Antibody Fv design against an AraC/XylS-type helix-turn-helix protein

The target, a bacterial HTH araC/xylS-type domain-containing protein (possibly a single domain of it): MPMQHAVIGALPGGKLRRVMAYIQSNLHRELRLAELSAVVHMSPYHFARLFKRATGVSPYRFVVHRRMDASIALLTTSTSSISSIARAVGFKTASHFATTFRRLTGVTPSAYQAGRAGVANSRAATSSARHSA

The starting antibody Fv: VH: DVQLQESGPSLVKPSQTLSLTCSVTGDSKTRGEWSWIRKFPGNRLEYMGYVFSGGVTKYNPSLKSRISITRDTSKNQYYLDLNSVTTEDTATYYCANLYFDYWGQGTLVTVSA VL: DIVLTQSPATLSVTPGNSVSLSCRASQSNLLYLHWYQQKSHESPRLLIKYVLESMSGIPSRFSGSGSGTDFTLSINSVETEDFGMYFCQQKYFLYATFGGGTKLEIK

Predicted complex (target, then binder):
């Protein structure tokens, strides 16, 4: 029997919409692969493959990008601390949040929040900032 | 909620500076990102650039040497200046928020001698 | 930066028939692709965000699909009110670009 290239189907649009909505509603907490695959009644491995075919990225990267988009909205509208915003969008540490934000946007979260100066020079205000009341 | 309105001249001569104002009213004063977009006679849209309320700008590279987007947050107004215009800059100019769910009505600017 | 190529430039259709509008990105865009409709003498209107997510009030005959670099807006059973310009747009955090547009017109 000749070897044929299997055509792996993409995640059906209805299931994709369900898991995307689930992710959007639950960004603030840990989202495990098994949990996401259960939303659409699939094994984690099968889900991850079909999700990537449908979206172009792994479920993990998709979640990270949605978290970054949500963080931009919070940084735009509030003066909350960087660590508060990081937790609100589901990052365990402010350090990981800041590194990821800078990698994807080109600026630090603090520079972005402080009026979006948009340049690396504003990254000097880090680790030990304290405010007198 | 948020309303945007473009204003400025409808006719500009070649080599002059095109200057437009976007006035923003409603709930989103002083926060957010406001963009300028233009639509050419052939119906092509071009994203021109944006300004944050904090003054940071980003411009389309094709316009970088000619464009300036500025703001006056006390008036909640955002300004477009496009230098050294030619007839190819004839377009309908829009302001919009960064998420493009609020747009102005647009203003047609004709560049002709 | 990202270039969005829409095809065809013009699409003529008889009302009641279905159409597909194509948008191709020069780089993978991680589902930050959106679709806009612009009718004559109107401002653009957001139809679909994030490839798949219909805005409130958008008729169910509009749907989005695609992945990687290839994206499609589908209109099932085109109605006379659907004629006009359609644009894809990529907004990647702080950056946005528009495709060149597809004109949907009556055949």
């Amino acid at each position: 029997m000749p070897m044929q290239h299997a055509v792996i189907g993409a995640l059906p649009g209805g299931k994709l919409r369900r898991v995307m909505a689930y992710i959007q509603s639950n960004l603030h907490r840990e989202l495990r692969l098994a949990e996401l695959s259960a939303v659409v009644h699939m094994s984690p491995y099968h889900f991850a493959r079909l999700f990537k075919r449908a979206t172009g990225v792994s479920p993990y990267r998709f979640v990270v990008h949605r978290r970054m988009d949500a963080s931009i909205a919070l940084l735009t509208t509030s003066t909350s601390s960087i660590s508060s915003i990081a937790r609100a969008v589901g990052f365990k540490t402010a350090s990981h949040f800041a590194t990821t934000f800078r990698r994807l946007t080109g600026v630090t979260p603090s520079a972005y929040q402080a009026g979006r100066a948009g340049v690396a020079n504003s990254r000097a205000a880090t680790s030990s900032a304290r405010h007198s009341a | 909620d948020v309303q945007l309105q473009e204003s400025g001249p409808s006719l500009v001569k070649p080599s002059q500076t095109l200057s437009l104002t976007c006035s923003v009213t409603g709930d989103s004063k002083t926060r957010g990102e406001w963009s300028w977009i233009r639509k050419f006679p052939g119906n092509r849209l071009e994203y021109m650039g944006y300004v944050f309320s904090g003054g940071v700008t980003k411009y389309n590279p094709s316009l970088k040497s000619r464009i300036s987007i500025t703001r006056d947050t006390s008036k909640n107004q955002y300004y477009l200046d496009l230098n050294s215009v030619t007839t190819e800059d004839t377009a309908t100019y829009y302001c919009a928020n960064l998420y493009f769910d609020y747009w102005g009505q647009g203003t047609l600017v004709t560049v002709s001698a | 930066d990202i270039v969005l190529t829409q095809s065809p430039a013009t699409l003529s259709v008889t009302p009641g028939n279905s159409v597909s509008l194509s948008c191709r990105a020069s780089q993978s865009n991680l589902l930050y692709l959106h679709w806009y409709q612009q009718k004559s003498h109107e401002s653009p209107r957001l139809l679909i965000k994030y490839v798949l997510e219909s805005m409130s009030g958008i008729p169910s005959r509009f749907s989005g699909s695609g992945s990687g670099t290839d994206f499609t807006l589908s209109i099932n059973s085109v109605e006379t009110e659907d004629f006009g310009m359609y644009f894809c747009q990529q907004k990647y955090f702080l950056y946005a670009t528009f495709g060149g547009g597809t004109k949907l017109e009556i055949k």

Binder residues are marked HC (heavy chain) or LC (light chain), and unmarked residues belong to the target. Numbering runs sequentially along each chain.

The site is largely helical. At the start, the light chain covers a patch around L16, M20 and T55, a polar stretch at H65, R66 and D69, and a mostly nonpolar surface at M68, I72, L104 and T105. The heavy chain meets Y112. All structures and binding outcomes here come from computed models of the complex, not from experiments.

1. What does LC L94N, in CDR-L3, do to binding? Result: The swap is predicted to be tolerated, with no gain, so the starting Fv remains the parent, the best design so far. Leucine rests against Y112, whereas asparagine only grazes L104 and T105 in a shifted pose. This leucine contact appears dispensable.

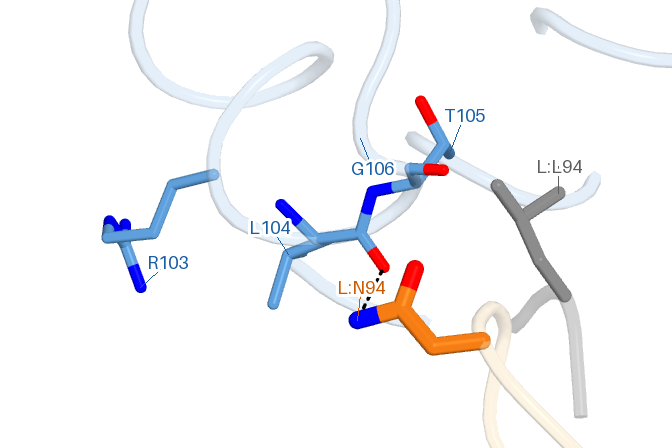
LC L94N near target L104 and T105, with the old binder laid onto the new pose (old side chain gray, new orange, target residues blue). Only one of the repeated predictions is pictured each time, with dashes for its possible hydrogen bonds; some don't hold up in repeat predictions, and the text doesn't count them.

2. How does HC G32P + LC Y32S + LC L94D fare? Result: It is predicted to bind worse and is dropped. In the parent, LC Y32 in CDR-L1 lies against H65 and hydrogen-bonds to its side chain and backbone, while HC G32 in CDR-H1 only brushes T76 and R116. The new complex cannot be modelled reliably. Serine may be too short to replace tyrosine, but the proline or aspartate could also be responsible.

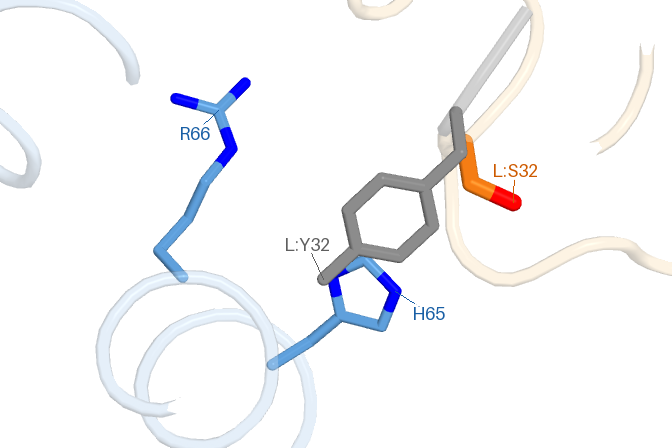
LC Y32S beside target H65 and R66.

3. What follows from HC V56W + LC Y92T + LC F93T? Result: This design is expected to be a weaker binder, so the parent stays. In CDR-L3, LC Y92 leans on H65, and LC F93 covers M68, I72, L104 and T105. HC V56 in CDR-H2 scarcely reaches A117. No dependable pose emerges after the swaps. Small threonines plausibly give up the rings' packing, though the bulky tryptophan may contribute.

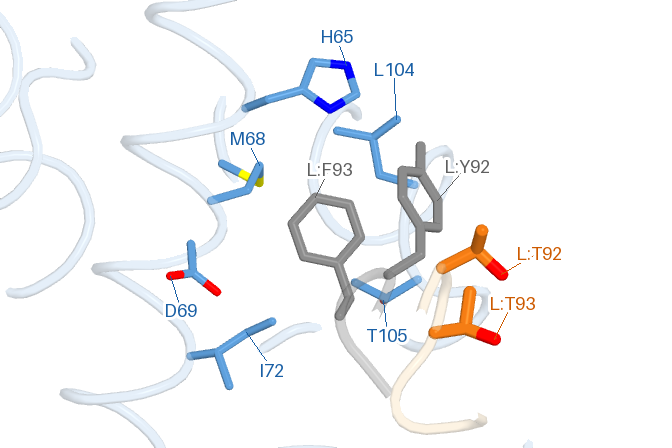
LC Y92T + LC F93T laid onto the parent's pose, near target H65, M68, I72 and L104.

4. How does LC Y32H compare with the parent? Result: It performs about equally in silico and is not kept. Histidine retains a ring capable of hydrogen bonding, which might stand in for tyrosine at H65. The pose is too uncertain to show whether it does.

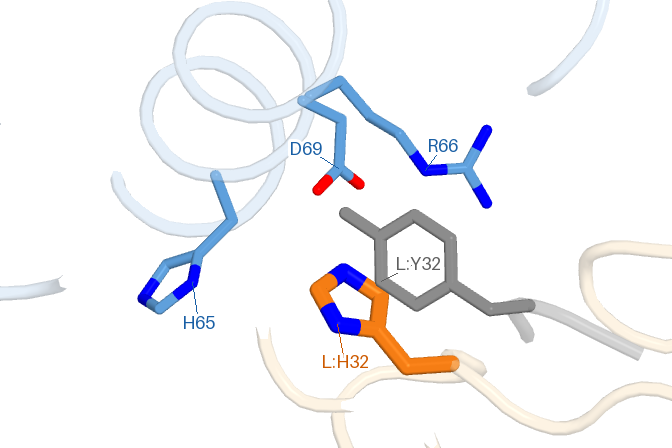
LC Y32H with target H65, R66 and D69.

5. What is the effect of HC G32D + LC L30D + LC F93S? Result: The combination is predicted to be damaging and is discarded. In the parent, HC G32 is peripheral and LC L30 in CDR-L1 has no consistent partner, but LC F93 sits on the nonpolar surface around I72. Losing that ring is a reasonable suspect, as in design 3. With no trustworthy pose and two added charges, the cause stays open.

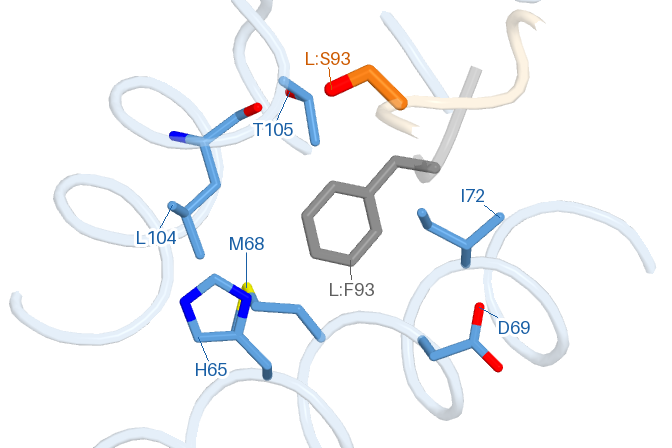
LC F93S laid onto the parent's pose, near target M68, I72, L104 and T105.

6. What happens with LC L31I, in CDR-L1? Result: Predicted binding is about the same, and the parent is unchanged. Leucine contacts T55 and F62. Isoleucine keeps both, adding M20 and a backbone hydrogen bond with T55, while the pose moves and LC N29 meets G56. The extra contacts bring no evident benefit, suggesting that either aliphatic shape serves.

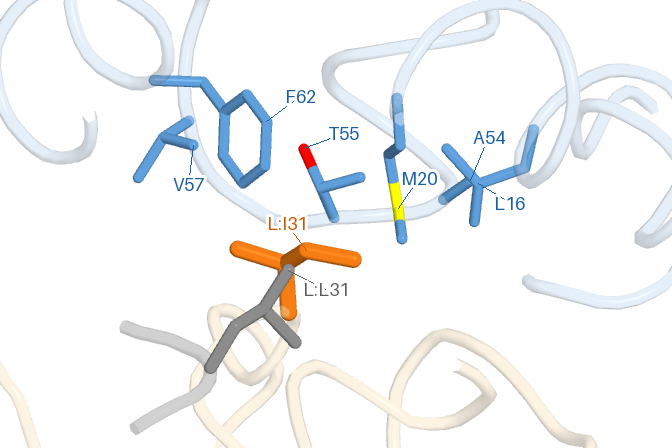
LC L31I among target M20, T55 and F62.

7. How does HC V56L, in CDR-H2, fare? Result: It is predicted to bind better and becomes the parent. Valine skims A117, and the longer leucine skims V107 as well. Such light contacts do not explain the gain, which may owe something to an accompanying shift in pose.

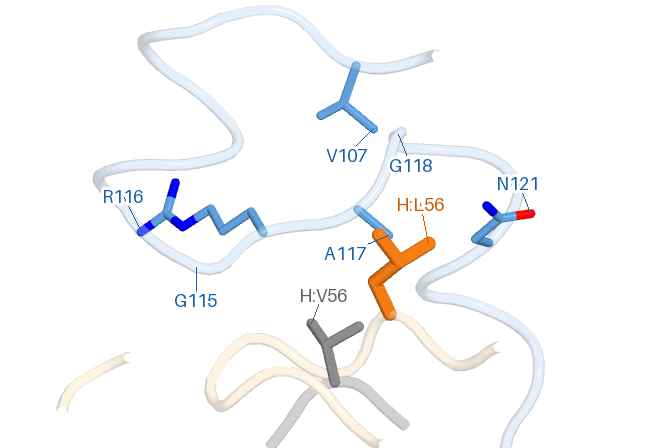
HC V56L near target V107, G115 and A117.

8. What does LC L31H do? Result: It underperforms in silico and is set aside. In this parent, leucine nestles against M20, T55 and F62. Histidine, in an altered pose, gains L16 but loses F62. A polar ring is probably a poorer match for this largely hydrophobic patch.

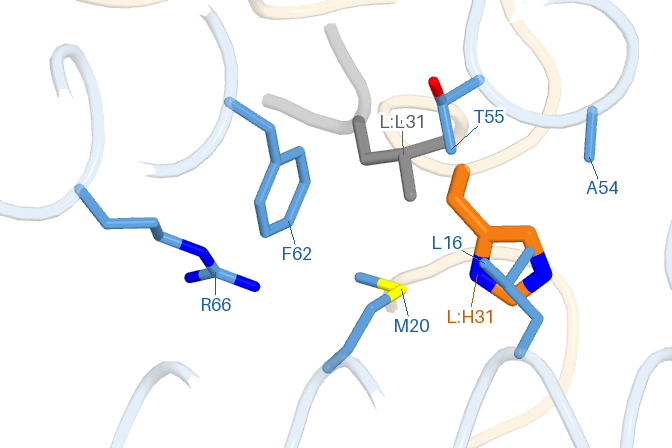
LC L31H among target L16, M20, T55 and F62.

9. What comes of HC F52N, in CDR-H2? Result: The design is expected to be a much stronger binder and takes over as parent. Phenylalanine lies against Y112, whereas asparagine hydrogen-bonds to that residue's backbone. Elsewhere, HC R31 gains packing against S78 and a hydrogen bond to its backbone. A compact amide seems to suit this helix end, and may let the neighbouring CDR-H1 settle onto the target.

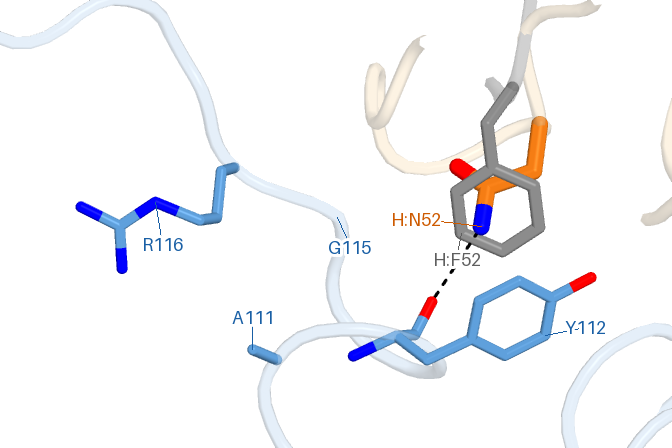
HC F52N beside target A111, Y112 and G115.

10. How does HC E33I, in CDR-H1, affect binding? Result: It is predicted to bind worse, and glutamate stays. Isoleucine still touches Y112 but cannot make glutamate's hydrogen bond to it. The pose changes, HC R31 loses its T77 contact and its bond to the S78 backbone, and HC L98 leaves T76. The glutamate's bond likely helps position the heavy chain.

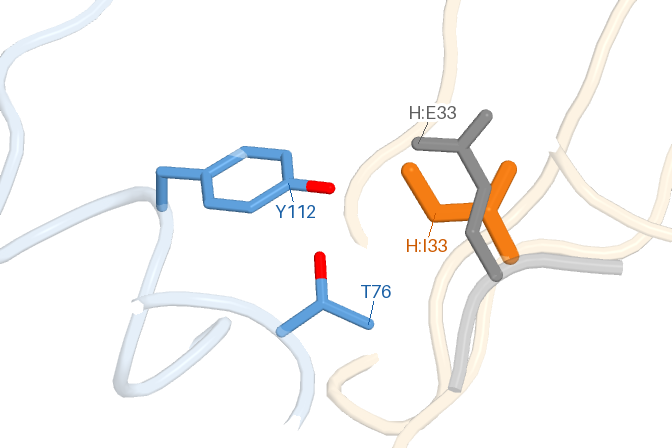
HC E33I with target T76 and Y112.

11. What is the outcome of LC L30F? Result: The swap is predicted to be neutral and is not carried forward. Leucine by now contacts V57 and H65, and phenylalanine does likewise. As the pose adjusts, LC E53 gains a salt bridge with R66, but LC Y32 loses contact with R66 and LC G68 loses its backbone hydrogen bond with A54. These changes may cancel out.

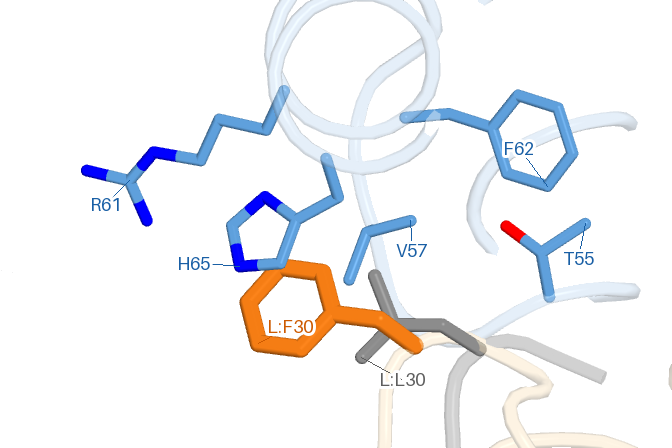
LC L30F near target V57, R61 and H65.

12. What happens with HC Y99L, in CDR-H3? Result: It is predicted to be damaging, so tyrosine is retained. Tyrosine sits against A73, while leucine finds no lasting contact. HC R31 also loses its hold on T77 and S78. The longer aromatic side chain may brace this side of the interface.

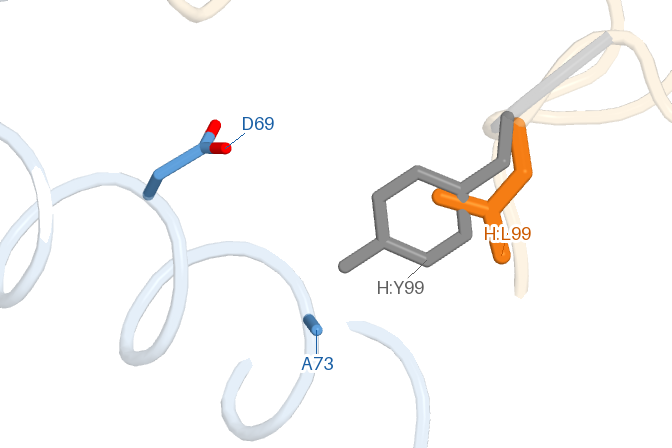
HC Y99L near target D69 and A73.

13. How does LC L30M + LC L31F + LC Y32R fare? Result: It outperforms the parent in silico and replaces it. LC M30 keeps V57 and H65 and adds a hydrogen bond from its backbone to R66. LC F31 keeps the leucine's current partners, L16, M20 and T55, and adds A54. LC R32 preserves the bond to the H65 backbone, bonds to that side chain too, and forms a salt bridge with D69. On the other hand, it lies near the like-charged R66, LC Y92 loses H65, and LC F93 loses D69. Charge pairing and fuller packing plausibly outweigh those costs, but no single swap can take the credit.

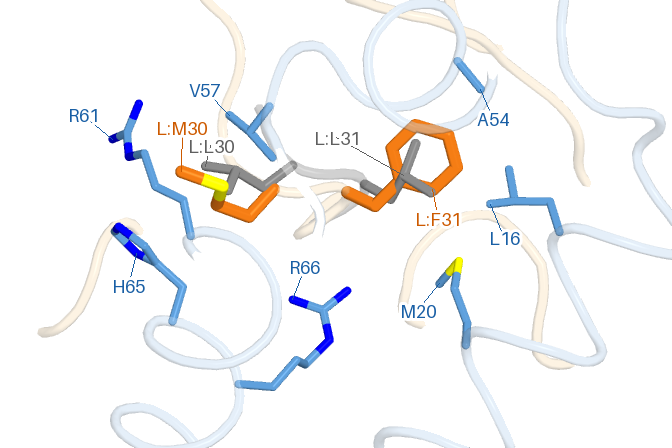
LC L30M + LC L31F among target L16, M20, A54, V57, H65 and R66.

14. What is the effect of HC S53N + LC M30F? Result: The pair is predicted to be advantageous and is carried forward. Neither residue at HC 53, in CDR-H2, engages the target steadily. LC F30 keeps methionine's contacts and extends to R61, while LC Y92 regains H65 and LC S67 loses A54. The broader ring may help, but phenylalanine here is neutral in design 11, so its new neighbours or the HC swap may matter.

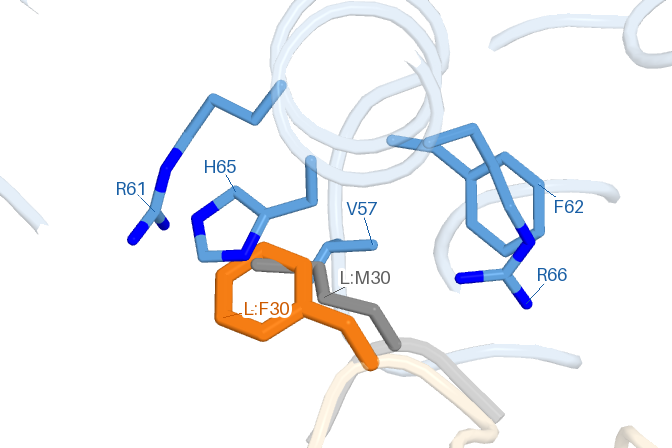
LC M30F beside target V57, R61, H65 and R66.

15. What does HC Y59S, in CDR-H2, do? Result: Predicted binding is essentially unchanged, and the parent stands. The pose moves, but neither tyrosine nor serine has a stable target contact, which probably explains the indifference.

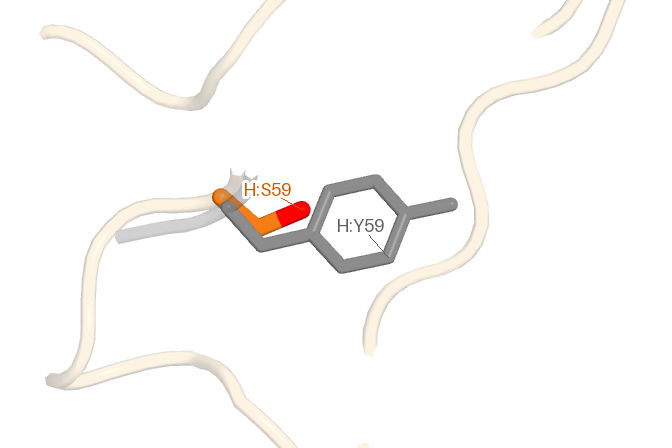
HC Y59S with the old binder laid onto the new pose and no target residue close enough to draw.

The best overall is design 14, which carries HC F52N + HC S53N + HC V56L + LC L30F + LC L31F + LC Y32R. It is predicted to bind far better than the starting Fv, and its interface is modelled with confidence.

Its sequence: VH: DVQLQESGPSLVKPSQTLSLTCSVTGDSKTRGEWSWIRKFPGNRLEYMGYVNNGGLTKYNPSLKSRISITRDTSKNQYYLDLNSVTTEDTATYYCANLYFDYWGQGTLVTVSA VL: DIVLTQSPATLSVTPGNSVSLSCRASQSNFFRLHWYQQKSHESPRLLIKYVLESMSGIPSRFSGSGSGTDFTLSINSVETEDFGMYFCQQKYFLYATFGGGTKLEIK

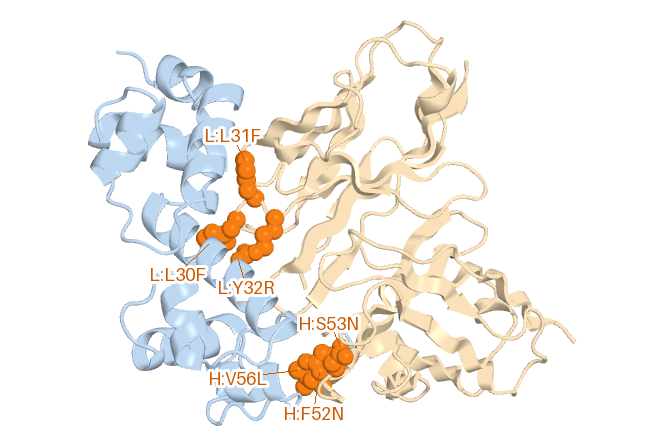
The whole final complex, with the target pale blue, the binder pale orange and side chains that differ from the start as orange spheres.

On the light chain, the predictions favor hydrophobic side chains at LC 30, against V57, R61 and H65, and at LC 31, which shares L16 and M20 with LC L52. They favor a hydrogen-bonding residue at LC 32 that reaches H65, with arginine also pairing with D69 in the best combination. An aromatic LC F93 covers M68, I72, L104 and T105.

On the heavy chain, they favor polar partners for Y112: glutamate at HC 33 for its side chain and asparagine at HC 52 for its backbone. Leucine is preferred to valine at HC 56, where it finally rests on Y112 and G115. HC Y99 bonds to the D69 backbone, and HC R31 lies along T77 to T79.

The models argue against histidine at LC 31, and against aliphatic replacements for HC E33 or HC Y99. Small polar residues at LC 32, LC 92 or LC 93 also look risky, although that evidence comes only from combined swaps.